The starting design was a 94-residue minibinder that laid two helices against ENY2, a transcription and mRNA export factor from Rhabditida.

Target sequence: MSTSGQPVTKAALERRFIESGEGDRMKELLLQRLRETGWVEEVENMCRNVIQTKGIEQVTLEEVVAEVKGQARRAVPDEVKRELMQNIRTFLQQESGIADL

Starting binder sequence: MSEEEFETVEDFIEELADNLIDEIFDRFAEAAAKELRIAMRRIRRFLRRRRRRRRRRGGRSEEEEEEEERRAKEALLEAFLRRLREFMNRGLRR

Here is the predicted structure of the unmutated complex.
């Protein structure tokens, strides 16, 4: 079966996501889950390790941020990302622009 | 049914999720830079003051002075990490 006769663009969906406040709600959910999984403690340890290895008087802000940001992103649990994606999928289905599954 | 259409939708959903994650890390990076800058300024000030006093008193207590310096650096690092943890626990709110 064909979808509706009017295509829904990525830009329009992204704008709806932002303007509806759903993007902000999803950020709060993400932060809550990250706190619950111990991610905050892991990031704290990453910062400590980088700074202790380089020495606080010699390390630059750019070095700490660059090294920790990548590690912290990789440390996001797969389950948290999958939950985030499921919530986004549910929002898009409610907007009637997504094919049924 | 078009499987390519479903695959494109899933890619878009993942893109939105990754953008949210990136935005959180940008906020984290901004806060971390601010707090670390404060900590580094305090460390440099502390080290300048102690280096002047150490020169006046001579070099015989160098091992004790190095241990005090190490403890001070560690205390300031832990204070920075505590503030960063508090920021992350408040949801990266300013």
């Amino acid at each position: 079966m064909s979808t509706s006769g009017q295509p829904v663009t990525k830009a329009a969906l992204e704008r709806r996501f932002i303007e509806s406040g759903e993007g902000d709600r999803m950020k709060e959910l993400l932060l809550q889950r990250l706190r619950e999984t111990g991610w905050v403690e892991e990031v704290e340890n990453m910062c400590r390790n980088v700074i202790q290895t380089k020495g606080i008087e010699q390390v630059t802000l750019e070095e700490v941020v660059a090294e920790v940001k990548g590690q912290a992103r990789r440390a996001v649990p797969d389950e948290v990302k999958r939950e985030l994606m499921q919530n986004i999928r549910t929002f898009l289905q409610q907007e009637s622009g997504i094919a049924d599954l | 049914m078009s499987e390519e259409e479903f695959e494109t939708v899933e890619d878009f959903i993942e893109e939105l999720a990754d953008n949210l994650i990136d935005e959180i890390f940008d906020r984290f990076a901004e806060a971390a830079a601010k707090e670390l800058r404060i900590a580094m300024r305090r460390i440099r000030r502390f080290l300048r003051r102690r280096r002047r006093r150490r020169r006046r008193r001579g070099g015989r207590s160098e091992e004790e002075e190095e241990e005090e310096e190490r403890r001070a650096k560690e205390a300031l690092l832990e204070a920075f990490l505590r503030r960063l943890r508090e920021f992350m626990n408040r949801g990266l709110r300013r």

The long first helix set Phe12, Ile13, Leu16, Leu20, Ile21, Ile24, Phe25 and Phe28 against the target's helices, while nearby acidic residues paired with target lysines and arginines. The second helix brought Leu77, Leu81 and Met88 to the target's stretch from Trp39 to Gln52 and ended in a short tail. All structures and effects on binding described here were computed predictions, and none was measured. Each trial altered the parent, meaning the best design up to that point.

The first trial made Glu86→Arg in the second helix, where the glutamate had no lasting contact with the target. The variant was predicted to bind on par with the parent, which stayed in place. Arginine found no partner either, which probably explained why reversing the charge mattered so little.

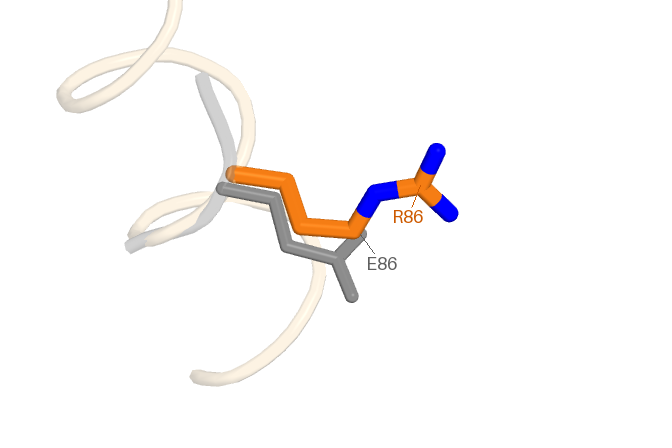
Glu86→Arg, with the old side chain gray and the new one orange; target residues, blue in the close-ups, are too distant to appear here. Each close-up shows one of several predicted models, with close polar atoms joined by dashes; the text follows the consensus of the predictions, so the two can differ.

The second trial combined Ala17→Val + Leu81→Glu + Met88→Leu + Leu92→Phe. On the target, Ala17 had touched Leu84; Leu81 had lain against Glu44, Cys47 and Arg48; Met88 had covered Trp39, Val40 and Val43; and Leu92 had met Leu31. Following these changes, the binder was expected to bind less tightly, and they were dropped. Val17 gained neighbors and Phe92 kept its partner, but Glu81 retained only target Arg48, now in a salt bridge, and Leu88 only target Val40. Thinner nonpolar coverage by the second helix was a plausible cause.

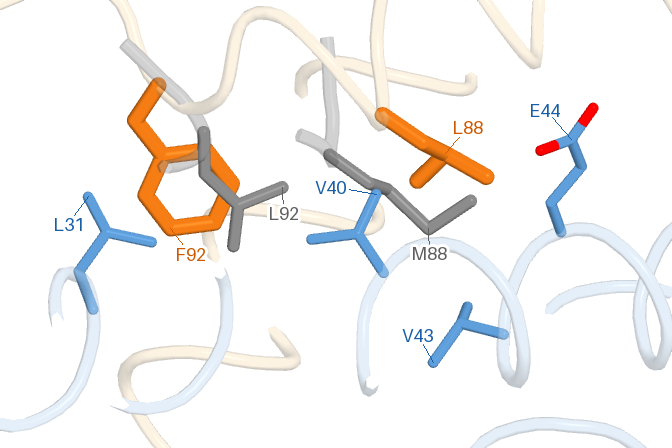
Met88→Leu + Leu92→Phe near target Leu31, Val40, Val43 and Glu44, with the old binder laid onto the new pose.

The third trial made Arg94→Val at the tip of the tail, which had no regular partner on the target. With valine, the binder was expected to bind just as tightly, and arginine was retained. The new residue also stayed clear of the interface.

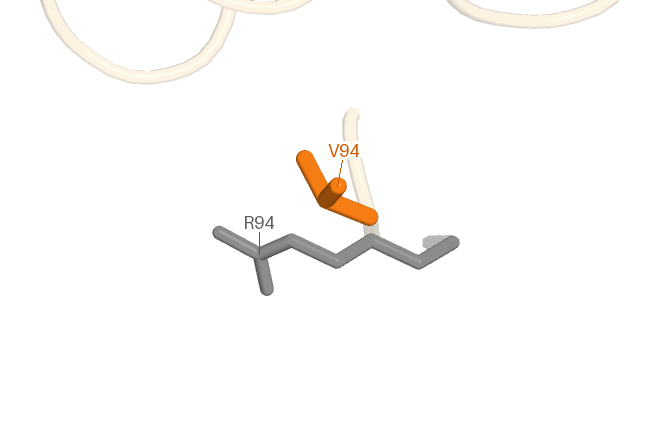
Arg94→Val, with no target residue near enough to be drawn.

The fourth trial made Leu20→Phe in the first helix, where leucine had nestled among target Phe17, Gly23, Met26, Lys27 and Leu84. The model rated this a neutral change for binding, and it was not kept. The ring preserved those contacts and reached target Ile88, but binder Phe12 lost target Leu92 and binder Leu16 lost target Glu14. The site seemed to accept extra bulk without rewarding it.

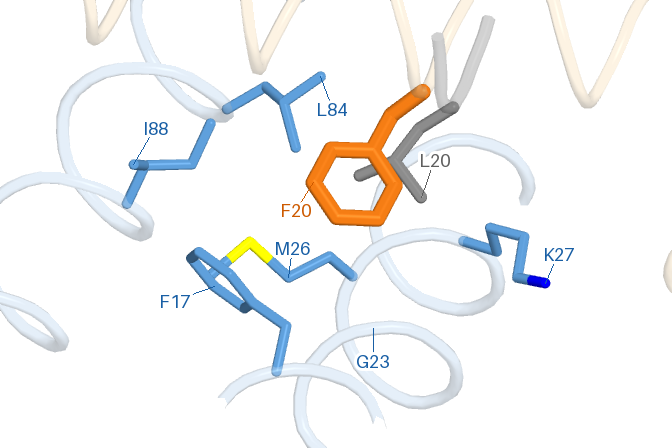
Leu20→Phe among target Phe17, Gly23, Met26, Lys27, Leu84 and Ile88.

The fifth trial combined Asp22→Glu + Phe28→Leu + Leu36→Ala + Arg85→His. Asp22 and Arg85 had formed salt bridges with target Arg73 and Glu44, respectively. Phe28 had rested against target Val43 and Val68, and Leu36 against target Leu61 and Val64. Predicted engagement of the target waned, so the parent stood. Glu22 kept its bridge, and His85 hydrogen-bonded to target Glu44 while touching Val40. Leu28, however, exchanged both target valines for Trp39, and Ala36 no longer reached target Val64. Shrinking these hydrophobic side chains may have left the interface less well filled.

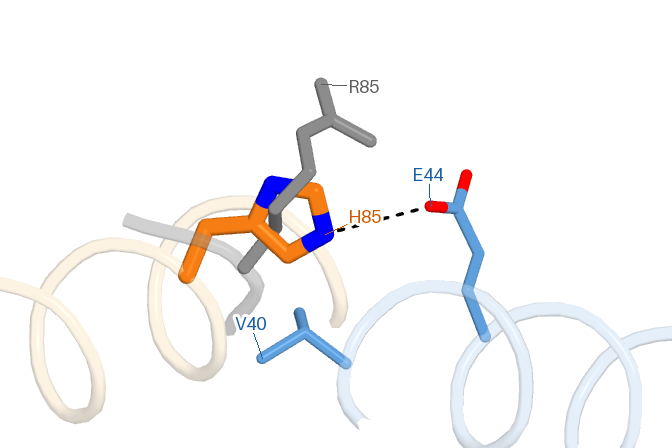
Arg85→His beside target Val40 and Glu44.

The sixth trial combined Ile21→Met + Ile43→Val + Asn89→Leu + Arg93→Glu. Ile21 had touched target Leu30 and Lys81, and Ile43 the target's loop residue Ile56. Asn89 had hydrogen-bonded to target Arg35 through the backbone, while Arg93 had paired with target Glu28. Introducing these changes increased the predicted affinity, and the variant became the parent. Met21 extended to target Arg73 and Val76, and Val43 still met target Ile56. Leu89 kept the backbone bond and added target Val40, and Glu93 formed a salt bridge with target Arg35. Broader nonpolar contact could have helped, but no single change could be credited.

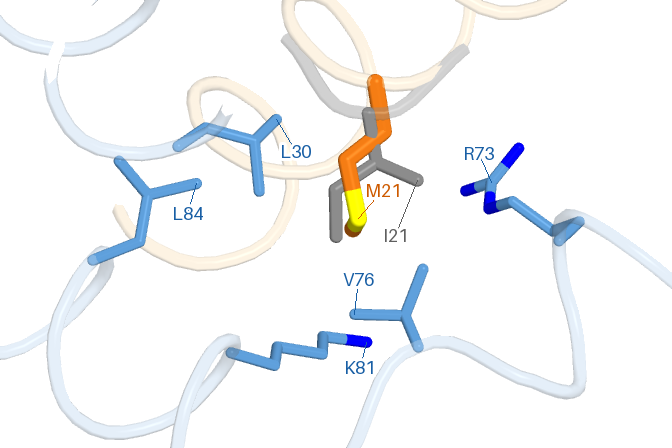
Ile21→Met among target Leu30, Arg73, Val76, Lys81 and Leu84.

The seventh trial repeated Arg94→Val on the new parent, where the arginine again lay free of the target. The variant was predicted to match the parent in binding and was set aside. Valine made no contact, and the loss of a backbone hydrogen bond between binder Met88 and target Arg35 had no apparent cost.

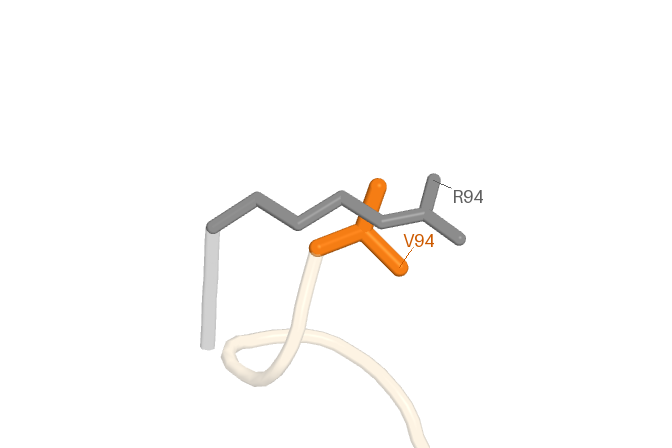
Arg94→Val, with no target residue within drawing distance.

The eighth trial made Phe12→Trp early in the first helix, where the ring had leaned on target Lys10, Leu13 and Leu92. Following this change, the binder was expected to hold the target as tightly as before, and phenylalanine stayed. Tryptophan kept those neighbors and added a hydrogen bond to target Glu14. Such a bond may gain little when both partners must give up water to form it.

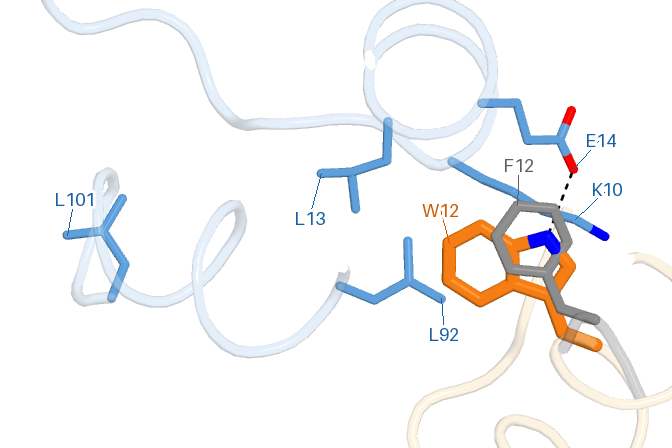
Phe12→Trp beside target Lys10, Leu13, Glu14, Leu92 and Leu101.

The ninth trial combined Ile24→Val + Arg37→Gly + Leu77→Met + Glu78→Val. Ile24 had met target Lys27, Leu30 and Leu31, and Arg37 had only grazed target Leu61. Leu77 had touched target Ile51 and Gln52, while Glu78 had paired with target Arg48 near the like-charged Glu44. With these changes, the binder was expected to bind less tightly, and the parent remained. Met77 preserved its contacts, but Val24 fell short of target Leu31 and Val78 left the interface. Either loss could have contributed, as could the helix-weakening glycine.

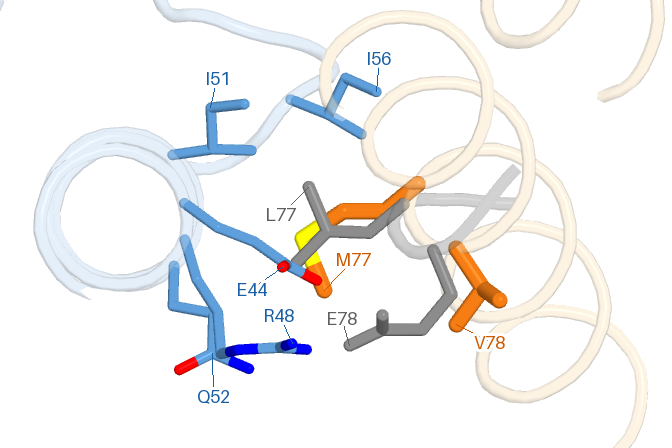
Leu77→Met + Glu78→Val near target Glu44, Arg48, Ile51, Gln52 and Ile56.

The tenth trial made Glu93→Lys in the tail, where glutamate had formed a salt bridge with target Arg35. In the model this was a neutral change for binding, and it was not adopted. Lysine had no stable partner, suggesting that the bridge was dispensable and was unlikely to explain the sixth trial's gain by itself.

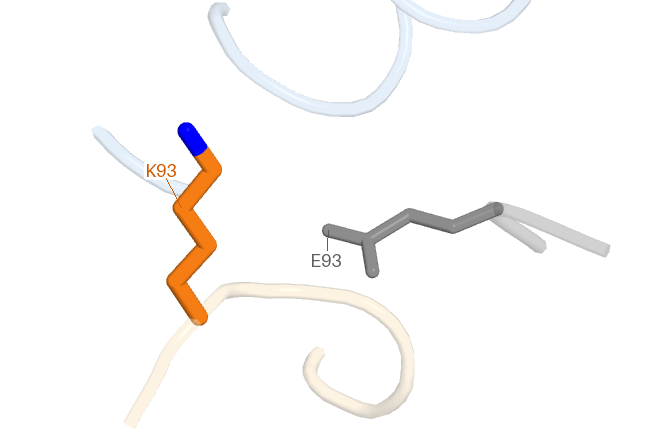
Glu93→Lys, with the old binder laid onto the new pose and no target residue close enough to show.

The eleventh trial combined Ile13→Tyr + Ala17→Tyr + Glu78→Tyr + Glu93→Val. Ile13 had fitted against target Met85, Ile88 and Arg89, and Ala17 against target Leu84. Glu78 and Glu93 had paired with target Arg48 and Arg35, respectively. Predicted engagement fell sharply, and the variant was discarded. The pose shifted: Tyr13 now lay against target Lys81, Leu84, Met85 and Ile88, and Tyr17 hydrogen-bonded to the backbone of target Arg73. Tyr78 and Val93 had no partners, and binder Glu10 lost its bridge to target Arg89. Large rings a turn apart may have crowded the first helix out of its seat.

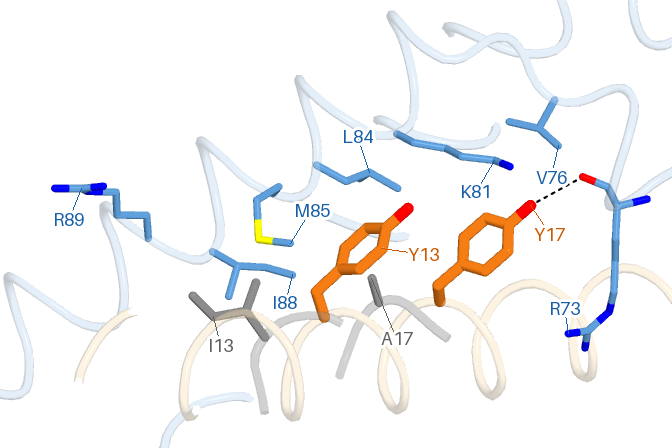
Ile13→Tyr + Ala17→Tyr near target Arg73, Val76, Lys81, Leu84, Met85, Ile88 and Arg89.

The twelfth trial made Asp22→Ala in the first helix, where aspartate had paired with target Arg73. Introducing alanine left the predicted affinity essentially unchanged, and the parent was kept. Ala22 merely brushed the arginine. The salt bridge seemed worth little, or alanine's preference for helices offset its loss.

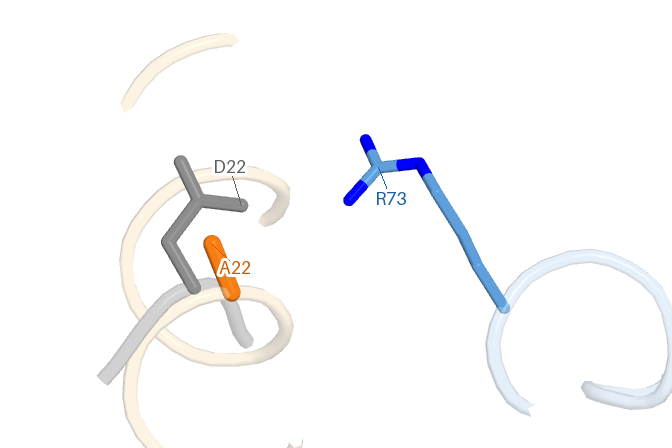
Asp22→Ala beside target Arg73.

The thirteenth trial combined Leu16→Tyr + Phe28→Tyr + Arg85→Glu + Arg90→Ala. Leu16 had touched target Glu14, Phe17 and Ile88, and Phe28 target Val43 and Val68. Arg85 had met target Val40 and paired with Glu44, while Arg90 had skimmed target Arg35. The variant was predicted to show weaker binding than the parent and went no further. Tyr16 and Ala90 had much the same neighbors as before. Tyr28 left the target valines for Leu31 and Trp39, and Glu85 faced the like charge of target Glu44. The displaced ring and the repulsion were both plausible causes.

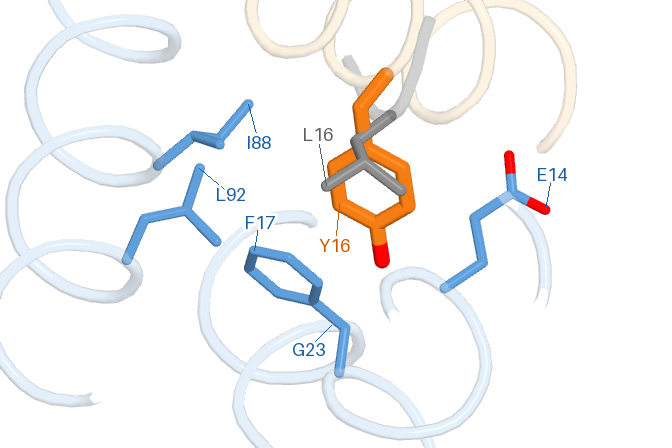
Leu16→Tyr among target Glu14, Phe17, Gly23, Ile88 and Leu92.

The fourteenth trial combined Phe12→Asn + Arg44→Pro + Met88→Lys + Glu93→Tyr. Phe12 had covered target Lys10, Leu13 and Leu92, and Arg44 had stood clear of the target. Met88 had lain across target Trp39, Val40 and Val43 with a backbone bond to Arg35, the partner of binder Glu93. Following these changes, the binder was expected to bind far less tightly, and none was kept. Asn12 hydrogen-bonded to the backbone of target Val8 but lost Leu92, and Tyr93 touched target Gln32 and Arg35. Lys88 abandoned the hydrophobic patch, where a charge would be costly to bury. Pro44 made no contact but may have disrupted the first helix.

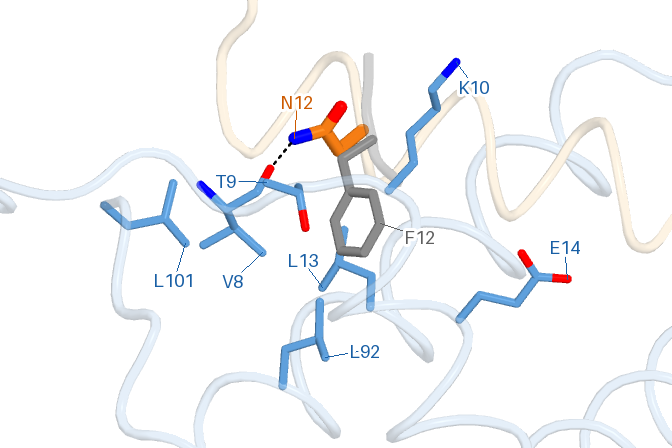
Phe12→Asn near target Val8, Lys10, Leu13, Glu14 and Leu92.

The fifteenth trial made Ala39→Phe farther along the first helix, where alanine had made no consistent contact. With phenylalanine, the binder was expected to bind more tightly, and this variant became the parent. The ring reached target Ile56, probably burying nonpolar loop surface that a methyl group could not cover. Elsewhere, binder Phe28 gained target Lys69 and Ala72, and binder Met40 gained target Thr60. Binder Ala17 and Leu20 lost target Leu84, and binder Met21 lost target Val76.

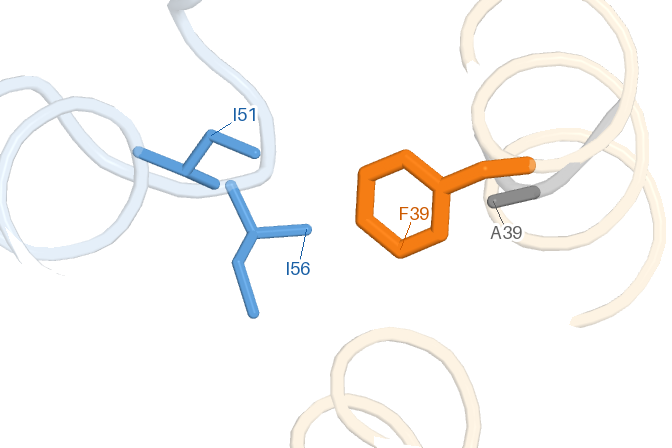
Ala39→Phe beside target Ile51 and Ile56.

The sixteenth trial made Gly91→Ile at the start of the tail, where glycine had lightly touched target Leu31 and Arg35. This was a predicted setback for binding, so glycine stayed. Isoleucine only grazed target Leu31. Binder Leu92 gained contacts while the first helix gained and lost others, leaving no clear explanation. A branched residue may have hindered a backbone turn that glycine allowed.

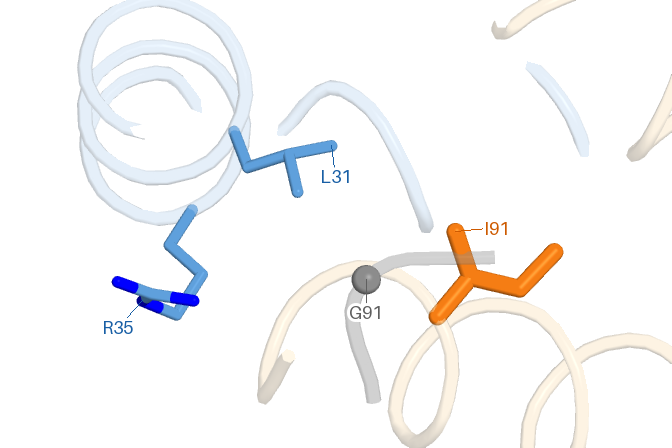
Gly91→Ile near target Leu31 and Arg35.

The seventeenth trial made Leu20→Lys, where leucine now touched target Phe17, Gly23, Met26 and Lys27. Predicted engagement persisted at about the same level, and the parent was retained. Lysine lost target Phe17 but kept the rest, while binder Glu23 lost its bridge to target Lys27. Lysine's long hydrocarbon stem probably stood in for leucine, consistent with the tolerance seen with phenylalanine.

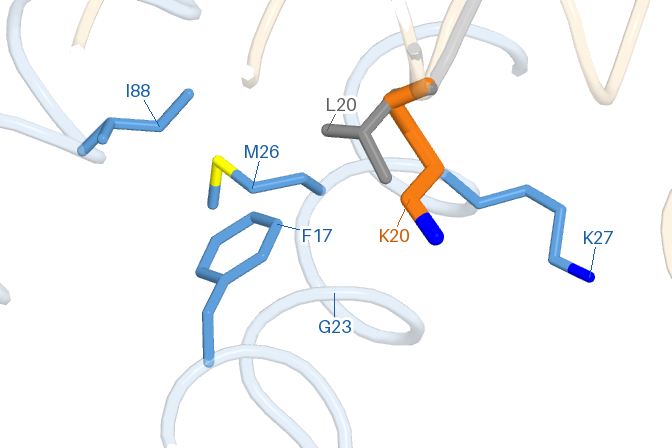
Leu20→Lys among target Phe17, Gly23, Met26, Lys27 and Ile88.

The eighteenth trial combined Val9→Leu + Leu16→Met + Leu20→Lys + Leu36→Asn. On the target, Val9 had touched Ile98 and Ala99; Leu16 had met Glu14, Phe17 and Ile88; Leu20 had occupied the site by Phe17 and Met26; and Leu36 had covered Leu61 and Val64. Introducing these changes greatly decreased the predicted affinity, and they were dropped. Leu9 only brushed target Leu92, and Met16 lost target Glu14. Lys20 and Asn36 hydrogen-bonded to the target backbone at Gly23 and Leu61, respectively, but Asn36 lost target Val64. Since Lys20 alone had been tolerated, the cost probably came from the other changes or their combination.

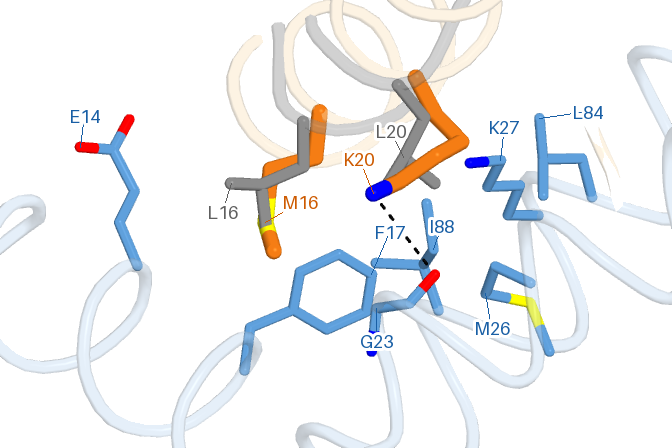
Leu20→Lys + Leu16→Met near target Glu14, Phe17, Gly23, Met26, Lys27 and Ile88.

The nineteenth trial combined Leu20→Ser + Asp22→Ser + Leu47→Gly + Arg85→Lys. Leu20 had filled its site by target Phe17 and Met26, and Leu47 had touched target Glu57. Asp22 and Arg85 had paired with target Arg73 and Glu44, respectively. The variant was predicted to bind more weakly, and the parent stood. Ser22 hydrogen-bonded to target Arg73, and Lys85 bridged to target Glu41 and Glu44. Ser20, though, hardly reached its neighbors, and Gly47 lost contact. Reduced nonpolar coverage and a less stable helix were both possible causes.

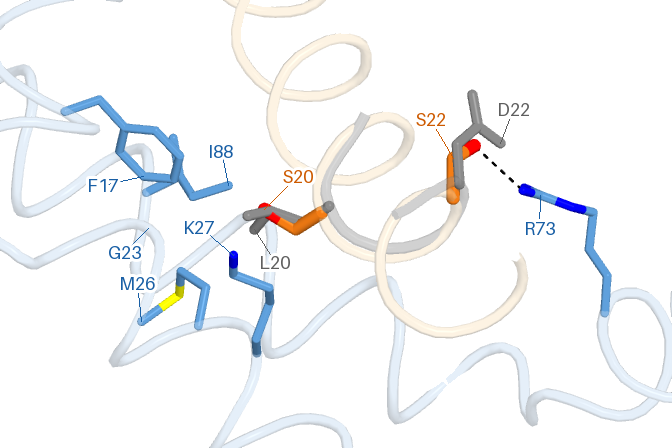
Leu20→Ser + Asp22→Ser near target Phe17, Gly23, Met26, Lys27, Arg73 and Ile88.

The best design overall came from the fifteenth trial and carried Ile21→Met + Ala39→Phe + Ile43→Val + Asn89→Leu + Arg93→Glu. It was predicted to bind far better than the starting design, with a confidently modelled interface.

Final binder sequence: MSEEEFETVEDFIEELADNLMDEIFDRFAEAAAKELRIFMRRVRRFLRRRRRRRRRRGGRSEEEEEEEERRAKEALLEAFLRRLREFMLRGLER

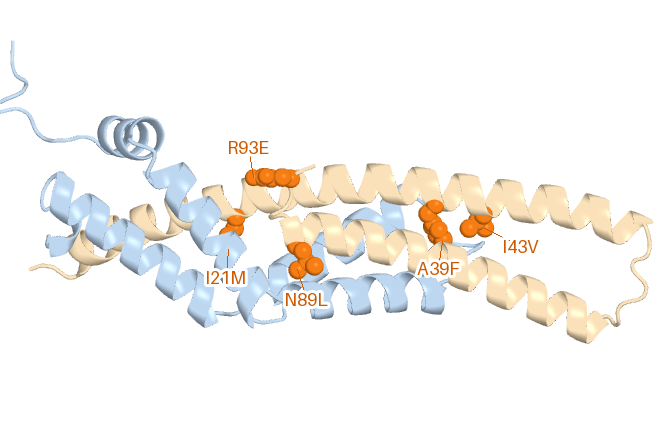
The whole final complex, with the target pale blue, the binder pale orange and the side chains that differ from the start as orange spheres.

Against this target, the predictions favored a long hydrophobic face on the binder's first helix. It ran from Val9, Phe12, Ile13 and Leu16 through Met21, Ile24, Phe25 and Phe28 to Leu36 and Phe39. The clearest single gain came from the aromatic ring at binder position 39, beside target Ile56. Binder position 12 accepted either phenylalanine or tryptophan, and position 20 accepted leucine, phenylalanine or lysine, all with substantial nonpolar surface. On the second helix, the favored design had Leu81 against target Cys47, Met88 across target Trp39, Val40 and Val43, and Leu89 beside target Val40.

It also placed an acid at binder position 78 facing target Arg48, and a base at 85 facing target Glu44. The salt bridges from binder positions 22 and 93 appeared optional, and positions 86 and 94 seemed indifferent to the changes tried. The predictions argued against isoleucine in place of binder Gly91. Less certainly, because these changes came in groups, they disfavored tyrosines at binder positions 13 and 17, replacement of Phe28, smaller or polar residues at 24, 36, 81 and 88, an acid at 85, and proline or glycine within the first helix.